Student: How does an antibody grip a helical surface where greasy side chains lie among charged and polar ones? The target is the flagellar basal body rod protein FlgB from Mesoaciditoga lauensis.

Target: MFQGIDLLQSAMGVSSLTNQVIANNIANADTPNFKASYVAAQVQSNPERVEGQVITDTSTSISNDGNNVDINQQMALLAENTIKYETLTLLTSMSFKRYSDVLTNV

Starting Fv: VH: EVQLQQSGTVLARPGTSVKMSCKASGYTSTLYFFHWVKQRPGQGLEWIGSILAGFDVTNYKQKFKGKAKLTAVTSASTAYMEVNSLTNEDSAVYYCTRSGLTMRMDYWGQGTLVTVSA VL: DIQMTQTTSSLSASLGDRVTIGCRASQDIGYVVNWYQQKPDGAVRLLIYYVTLLHSGVPSRFSGSGSGTHFSLTISNLEQEDIGTYFCHQFRNLLWTFGSGTKLEIK

Modelled complex:
Amino acid sequence: MFQGIDLLQSAMGVSSLTNQVIANNIANADTPNFKASYVAAQVQSNPERVEGQVITDTSTSISNDGNNVDINQQMALLAENTIKYETLTLLTSMSFKRYSDVLTNV
Amino acid sequence: EVQLQQSGTVLARPGTSVKMSCKASGYTSTLYFFHWVKQRPGQGLEWIGSILAGFDVTNYKQKFKGKAKLTAVTSASTAYMEVNSLTNEDSAVYYCTRSGLTMRMDYWGQGTLVTVSA
Amino acid sequence: DIQMTQTTSSLSASLGDRVTIGCRASQDIGYVVNWYQQKPDGAVRLLIYYVTLLHSGVPSRFSGSGSGTHFSLTISNLEQEDIGTYFCHQFRNLLWTFGSGTKLEIK
């Protein structure tokens, strides 16, 4: 088994969850009393993997209606996470290619 | 904290090669890139290429394919760049920098000055 | 390839001023822009990532804005240590280009 595939796959899963959470924040930028959420990620062992936890920030309000979504910040975080996902996809593809190369060059 | 230490100044003759190093210290990370950036005197920054530590996967700017070669020794946390067939156009400061997967280049080396003269 | 244009190559300002440095992309790149400062001695550091996110340890007088094709770095309350050259950087598709830089001087 290629070591690290669980790490890459779990990281892609957490990145996908992060996209959903950020998209939900953005969709609710005008929703009264809405509080933004984020994903806290931790690397675990046995097997080495990334796990994510959705956390809601209830401590601040940046608008009259109790909403704390900063739309410009959320758009930037979405772009950052999109790049992360694309990079992980590329790395996963390269890991599969390495196995293919070994099998064909025996 | 993470620090990038680059090899020292190189005085080289045209037609030769130079190999420079960039050593990361401070902690080990699972997945990160080393990136190399060129700056000629009085000029801006120009990306050369990137290498993913541990996987020996490289990506180059087209003009540097065949001109620059990136390698890494993961156990030593060290990246290398070799620039071949030196000309006066290669006289520059070469920076290494590091990023995680989101291409945030948060640590930069001090630069390696390469001077090519007859 | 995506070109990054910084039309102002040099800028003089006084201590305490508010300074804005612009950068334009040749096509829509969303939020895929970082800003870097190069000190006169050559040292480079990250200031802003993904247009608006402030890097750890960077003073809050630095801020960024924009999206798509037009981007700005703003320095409020200019200080002597802010002398240097400022570069925008795009990295869409993992193919990188830098703007030509804007040199900031204190008069």

Tutor: It must cover leucine, isoleucine and methionine while accommodating glutamate and lysine. All structures and binding changes here are computed, not measured. Numbering runs sequentially along each chain, and each step is compared with the parent, the best design so far.

Student: Would heavy-chain L31G with light-chain Y31R+V32I be a stronger or weaker candidate?

Tutor: Neither; it is predicted to be equivalent, so the parent stays. The light chain gives up packing on target M75, A76 and I83. However, the pose shifts and heavy-chain R104 pairs with target E80, perhaps compensating.

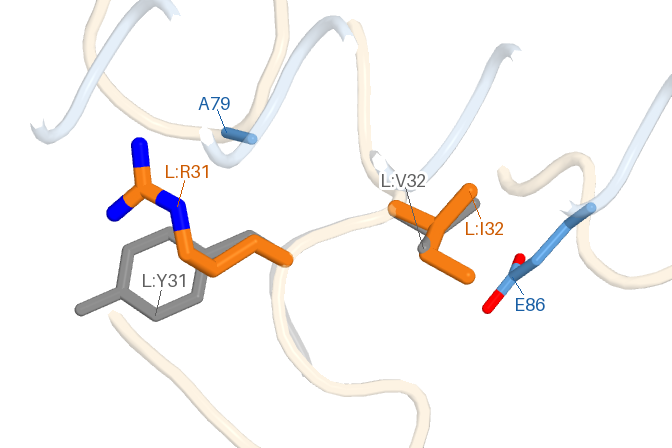
Light-chain Y31R+V32I near target A79 and E86, with the old binder overlaid on the new pose (old side chains gray, new orange, target blue). Dashes in these pictures mark polar contacts in a single prediction; only those that persist from model to model count as bonds in the text.

Student: Does heavy-chain L52K with light-chain Y50K gain or lose affinity?

Tutor: It loses predicted affinity and is dropped. The leucine rested on target L91, and the tyrosine covered target A79, E80 and I83. No reliable pose emerges for the variant, so contacts cannot tell us which lysine is responsible.

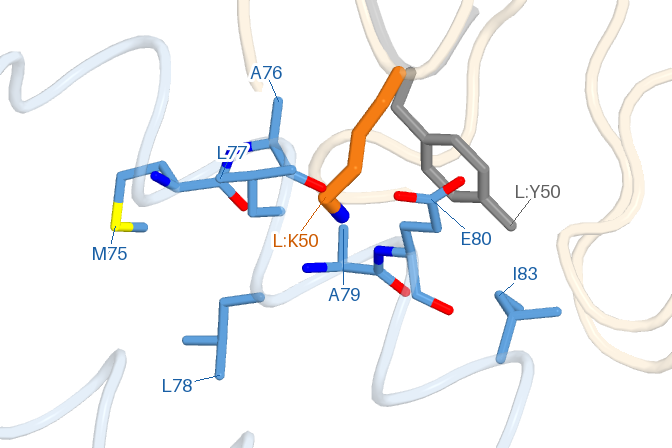
Light-chain Y50K overlaid on the earlier pose, near target A79, E80 and I83.

Student: Is heavy-chain F55M+T58Y bad news for binding?

Tutor: No, predicted binding rises, and this becomes the parent. F55 packed on target F2 and made a backbone hydrogen bond to target R98; methionine instead lies against target M94. Its flexibility may suit that greasy patch. Position 58 has no steady contact either way, but neither change is tested alone.

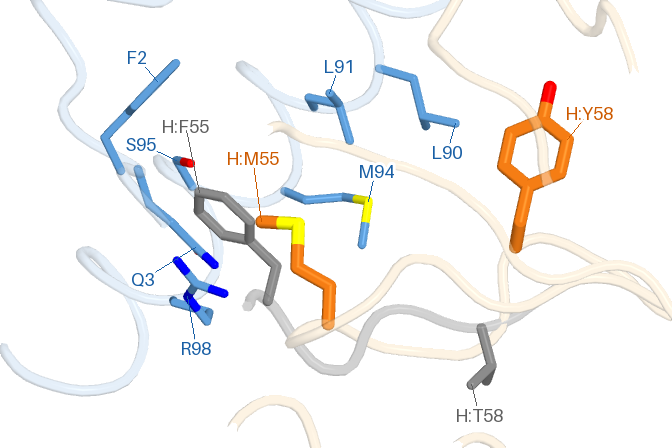
Heavy-chain F55M+T58Y with target F2, M94 and R98.

Student: Would heavy-chain D56S with light-chain L53I be a gain or a loss?

Tutor: A predicted loss, so neither stays. Serine adds a backbone hydrogen bond to target R98, while isoleucine keeps target A76 but loses L77. The pose shifts, pulling light-chain Y31 off target M75 and Y49 off target E80, which may outweigh the new bond.

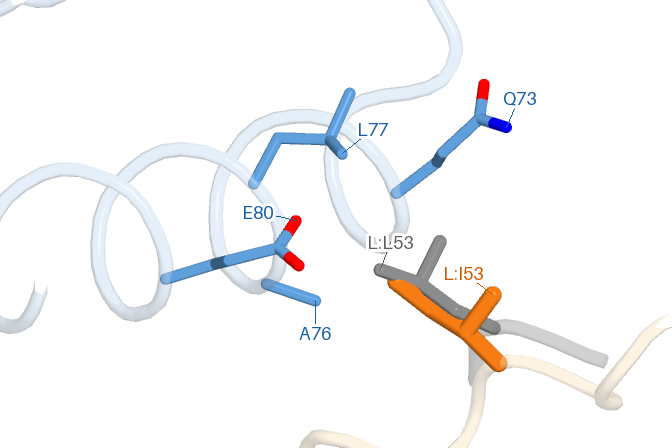
Light-chain L53I beside target A76 and L77.

Student: With heavy-chain Y32H and light-chain Y50R, would the binder hold more firmly?

Tutor: No, less firmly in the model; the parent stands. Heavy-chain position 32 has no steady contact before or after. Arginine covers the same target residues as tyrosine, but the pose moves and light-chain Y31 and Y49 lose their packing. Arginine may be a poor substitute for a flat ring here.

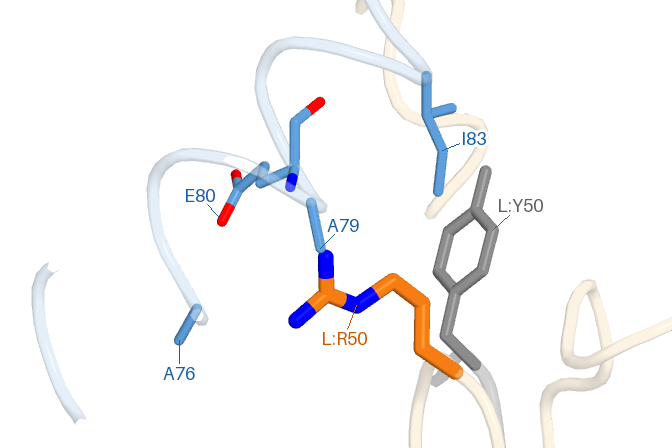
Light-chain Y50R near target A79, E80 and I83, with the old binder overlaid on the new pose.

Student: Is heavy-chain F33N with light-chain Y49L stronger or weaker?

Tutor: Much weaker, the prediction says, so it is discarded. The rings lay against target T87 and E80, respectively. Losing both may remove important supporting surface, but the variant's pose is too uncertain to show this.

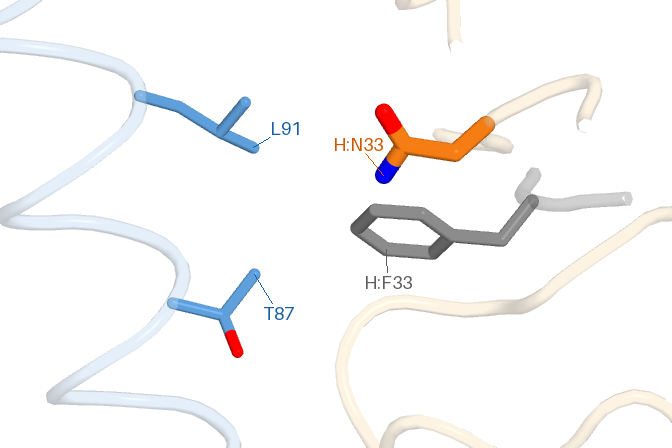
Heavy-chain F33N with target T87 and L91.

Student: What happens to affinity with heavy-chain Y58F and light-chain Y31D?

Tutor: Predicted affinity is conserved, and the parent stays. Aspartate abandons the tyrosine's packing on target M75 and A76. In the shifted pose, phenylalanine reaches target R98 and heavy-chain F33 reaches target L91, possibly balancing the loss.

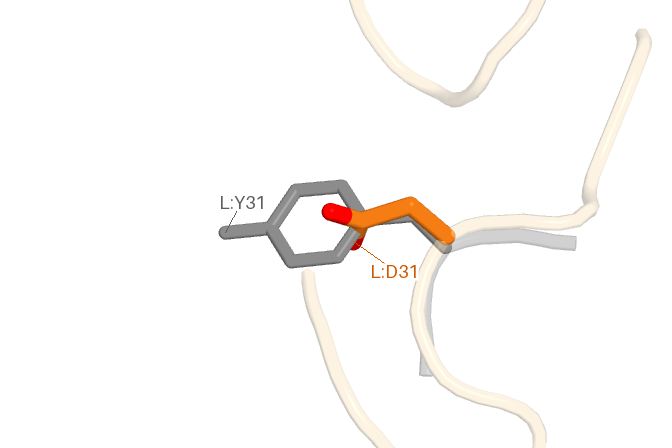
Light-chain Y31D, with the old binder overlaid on the new pose and no target residue near enough to draw.

Student: Does heavy-chain L52K with light-chain V32I spell trouble?

Tutor: No, modelled binding improves, and both are carried forward. V32 has no steady contact in the parent, whereas the longer isoleucine reaches target I83. Lysine still packs on target L91, presumably using its hydrocarbon stem. As the pose shifts, heavy-chain M55 meets target L91 and M103 meets target T87. Both changes have appeared in other combinations without benefit, so context matters, and light-chain Y50K now looks the likelier culprit in step two.

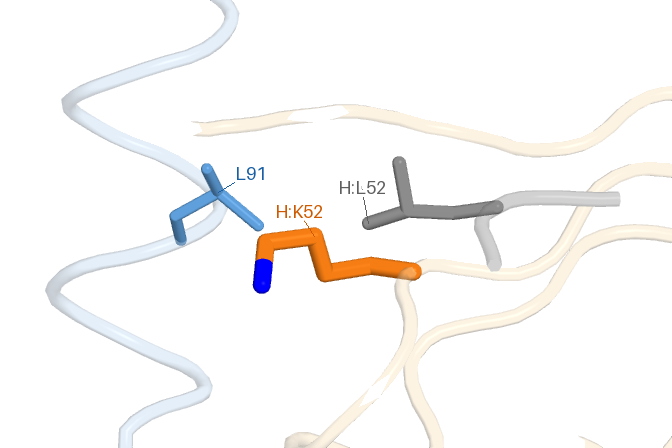
Heavy-chain L52K beside target L91.

Student: Gain or loss for heavy-chain V57F with light-chain Y31L+Y50F?

Tutor: Neither, as predicted, so the parent is unchanged. F57 keeps target M94 and trades L91 for L90; light-chain L31 keeps target M75 and trades A76 for A79. F50 preserves the tyrosine's packing, suggesting the ring matters more than its hydroxyl.

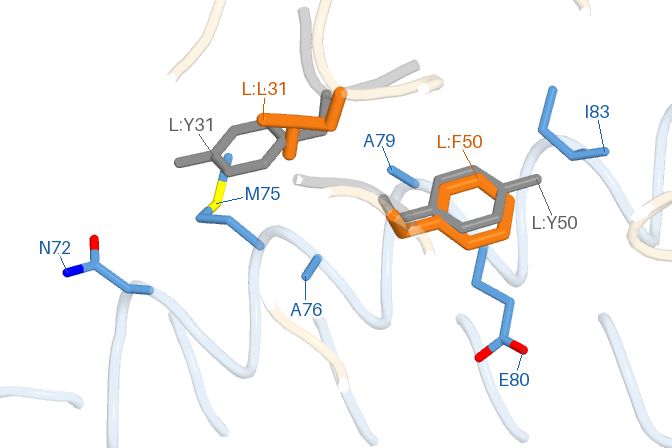
Light-chain Y50F+Y31L with target M75, A76, A79, E80 and I83.

Student: Would heavy-chain V57I+T102R tighten the grip?

Tutor: No, it is expected to loosen it, and is dropped. Isoleucine keeps valine's contacts with target L91 and M94, though heavy-chain M55 loses its hold on target L91 and S95. Arginine forfeits threonine's hydrogen bond to target E80 and brings positive charge close to target K84, a plausible penalty.

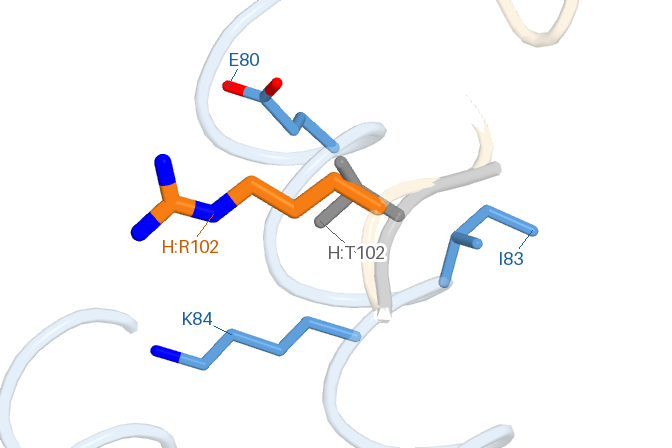
Heavy-chain T102R among target E80, I83 and K84.

Student: Is heavy-chain V57S with light-chain L53P a stronger or weaker candidate?

Tutor: Weaker by prediction, so the parent remains. Small, polar serine loses valine's packing on target L91 and M94, probably leaving greasy surface uncovered. Proline keeps target A76 but loses L77, and may also constrain its loop.

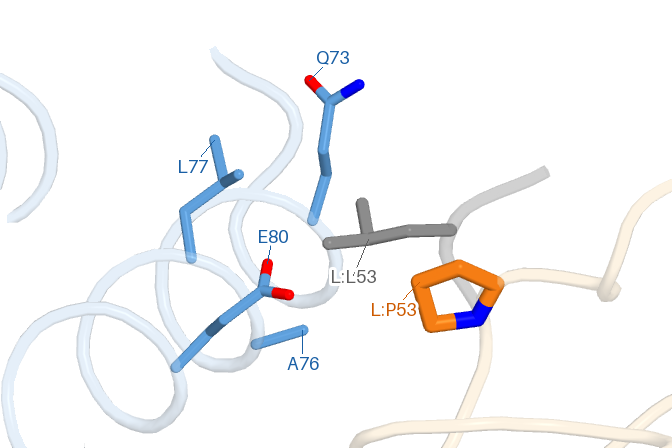
Light-chain L53P beside target A76 and L77.

Student: Does light-chain V33L+T52I+L53N gain or lose affinity?

Tutor: It gains predicted affinity and becomes the parent. Threonine only grazed target N72, Q73 and A76; the larger isoleucine packs against all three. Light-chain Y31 gains a hydrogen bond to target N72, and heavy-chain R104 a salt bridge to target E80. Position 33 still has no steady contact, and N53 merely brushes target A76, so leucine's contact with target L77 seems dispensable. Position 52 may drive the gain, but it is not isolated.

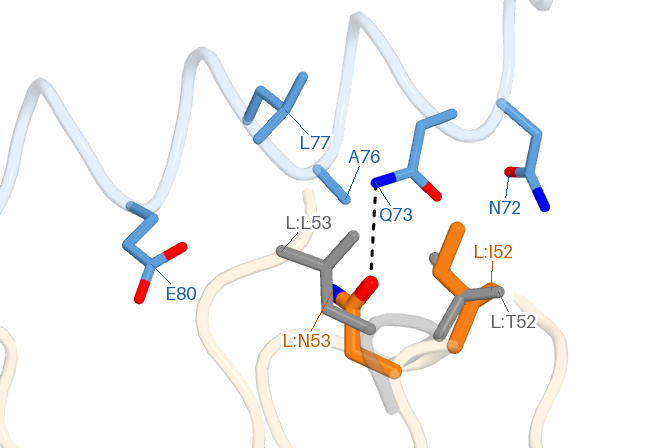
Light-chain T52I+L53N with target N72, Q73, A76 and L77.

Student: Is light-chain Y50R+L94T bad news?

Tutor: Yes, predicted binding suffers badly, and both are dropped. Arginine forms a salt bridge with target E80 but loses A79 and I83. Threonine retains only a glancing touch on target L90, one of several that leucine made. Hydrogen bonds from heavy-chain T102 to target E80 and light-chain Y31 to target N72 vanish too. The charge pair apparently cannot repay all that.

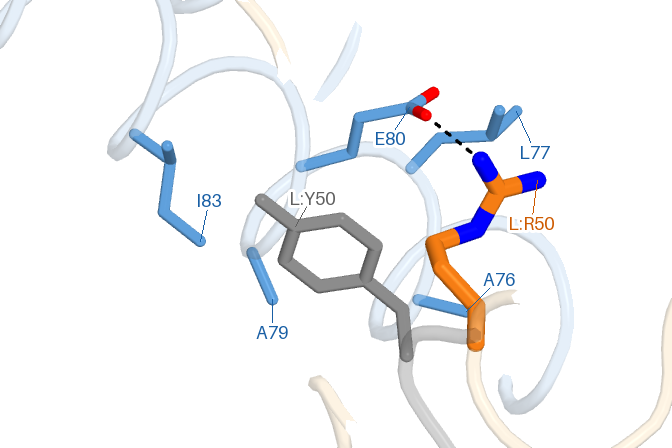
Light-chain Y50R with target A79, E80 and I83.

Student: Gain or loss for heavy-chain M55F with light-chain I32T+I52S?

Tutor: A large predicted loss; the parent stays. Serine loses isoleucine's packing on target N72, Q73 and A76, and light-chain Y31 loses its hydrogen bond. Threonine still touches target I83 but offers less nonpolar surface. Phenylalanine trades target L91 for M94 and S95.

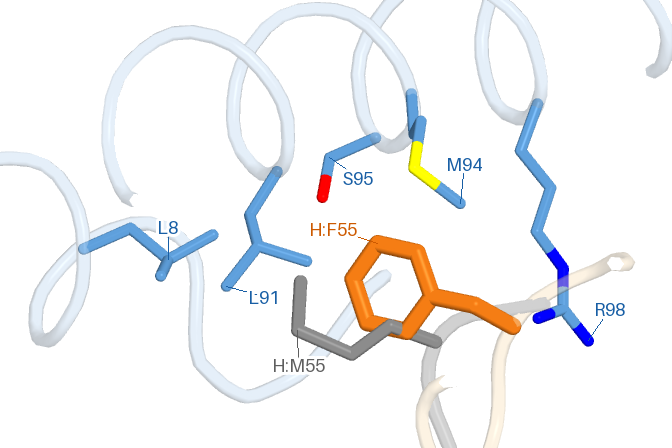
Heavy-chain M55F with target L91, M94 and S95.

Student: Would heavy-chain M55F with light-chain N93G hold more firmly?

Tutor: No, about as firmly in the model, so neither is kept. Phenylalanine leaves target L91 and only skims L8, S95 and R98; glycine loses a faint touch on target E86. Since M55F is tolerated here, the previous loss probably comes mainly from the light-chain changes.

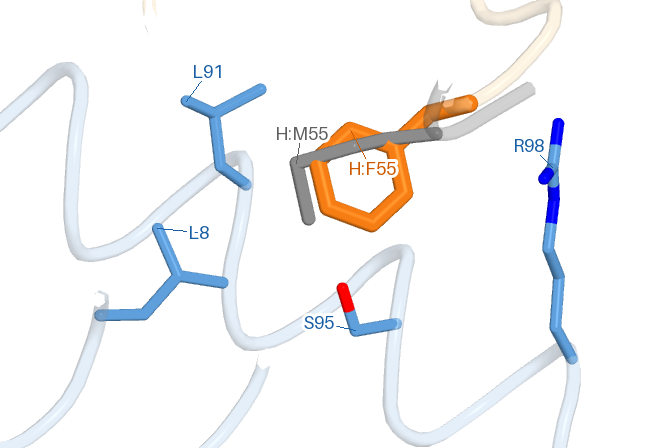
Heavy-chain M55F with target L8, L91, S95 and R98.

Student: Which design comes out best?

Tutor: The one carrying heavy-chain L52K+F55M+T58Y and light-chain V32I+V33L+T52I+L53N. It is predicted to bind far better than the start, with moderate confidence in its interface.

Final Fv: VH: EVQLQQSGTVLARPGTSVKMSCKASGYTSTLYFFHWVKQRPGQGLEWIGSIKAGMDVYNYKQKFKGKAKLTAVTSASTAYMEVNSLTNEDSAVYYCTRSGLTMRMDYWGQGTLVTVSA VL: DIQMTQTTSSLSASLGDRVTIGCRASQDIGYILNWYQQKPDGAVRLLIYYVINLHSGVPSRFSGSGSGTHFSLTISNLEQEDIGTYFCHQFRNLLWTFGSGTKLEIK

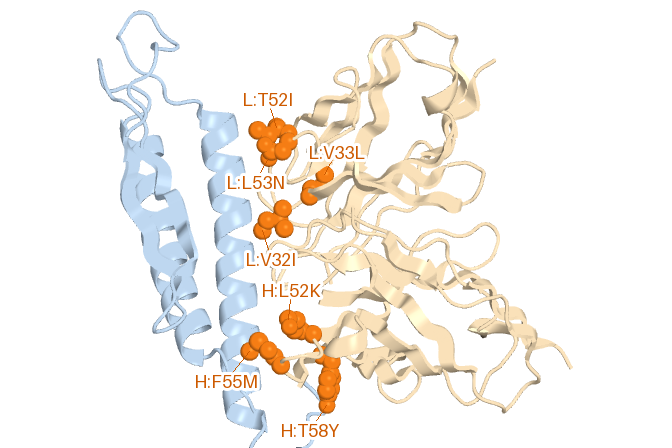
The final complex, with the target pale blue, the binder pale orange and side chains differing from the start as orange spheres.

Student: What does this target want from a binder?

Tutor: The predictions favor broad nonpolar packing with a few well-placed polar partners. On the heavy chain, that means aromatic F33 and hydrophobic M55, V57, L101 and M103 along the target stretch from K84 to M94. Small, hydrogen-bonding T102 and positive R104 serve target E80.

On the light chain, they favor a ring at 50 over target A79, E80 and I83, isoleucine at 32 joining F91 against target I83, and isoleucine at 52 against target N72, Q73 and A76. Y31 bonds to target N72, though earlier parents tolerate replacements.

Since the changes come in combinations, the warnings are inferences: avoid positive side chains at light-chain 50, arginine at heavy-chain 102 beside target K84, and small polar residues at heavy-chain 33 and 57 or light-chain 32 and 52.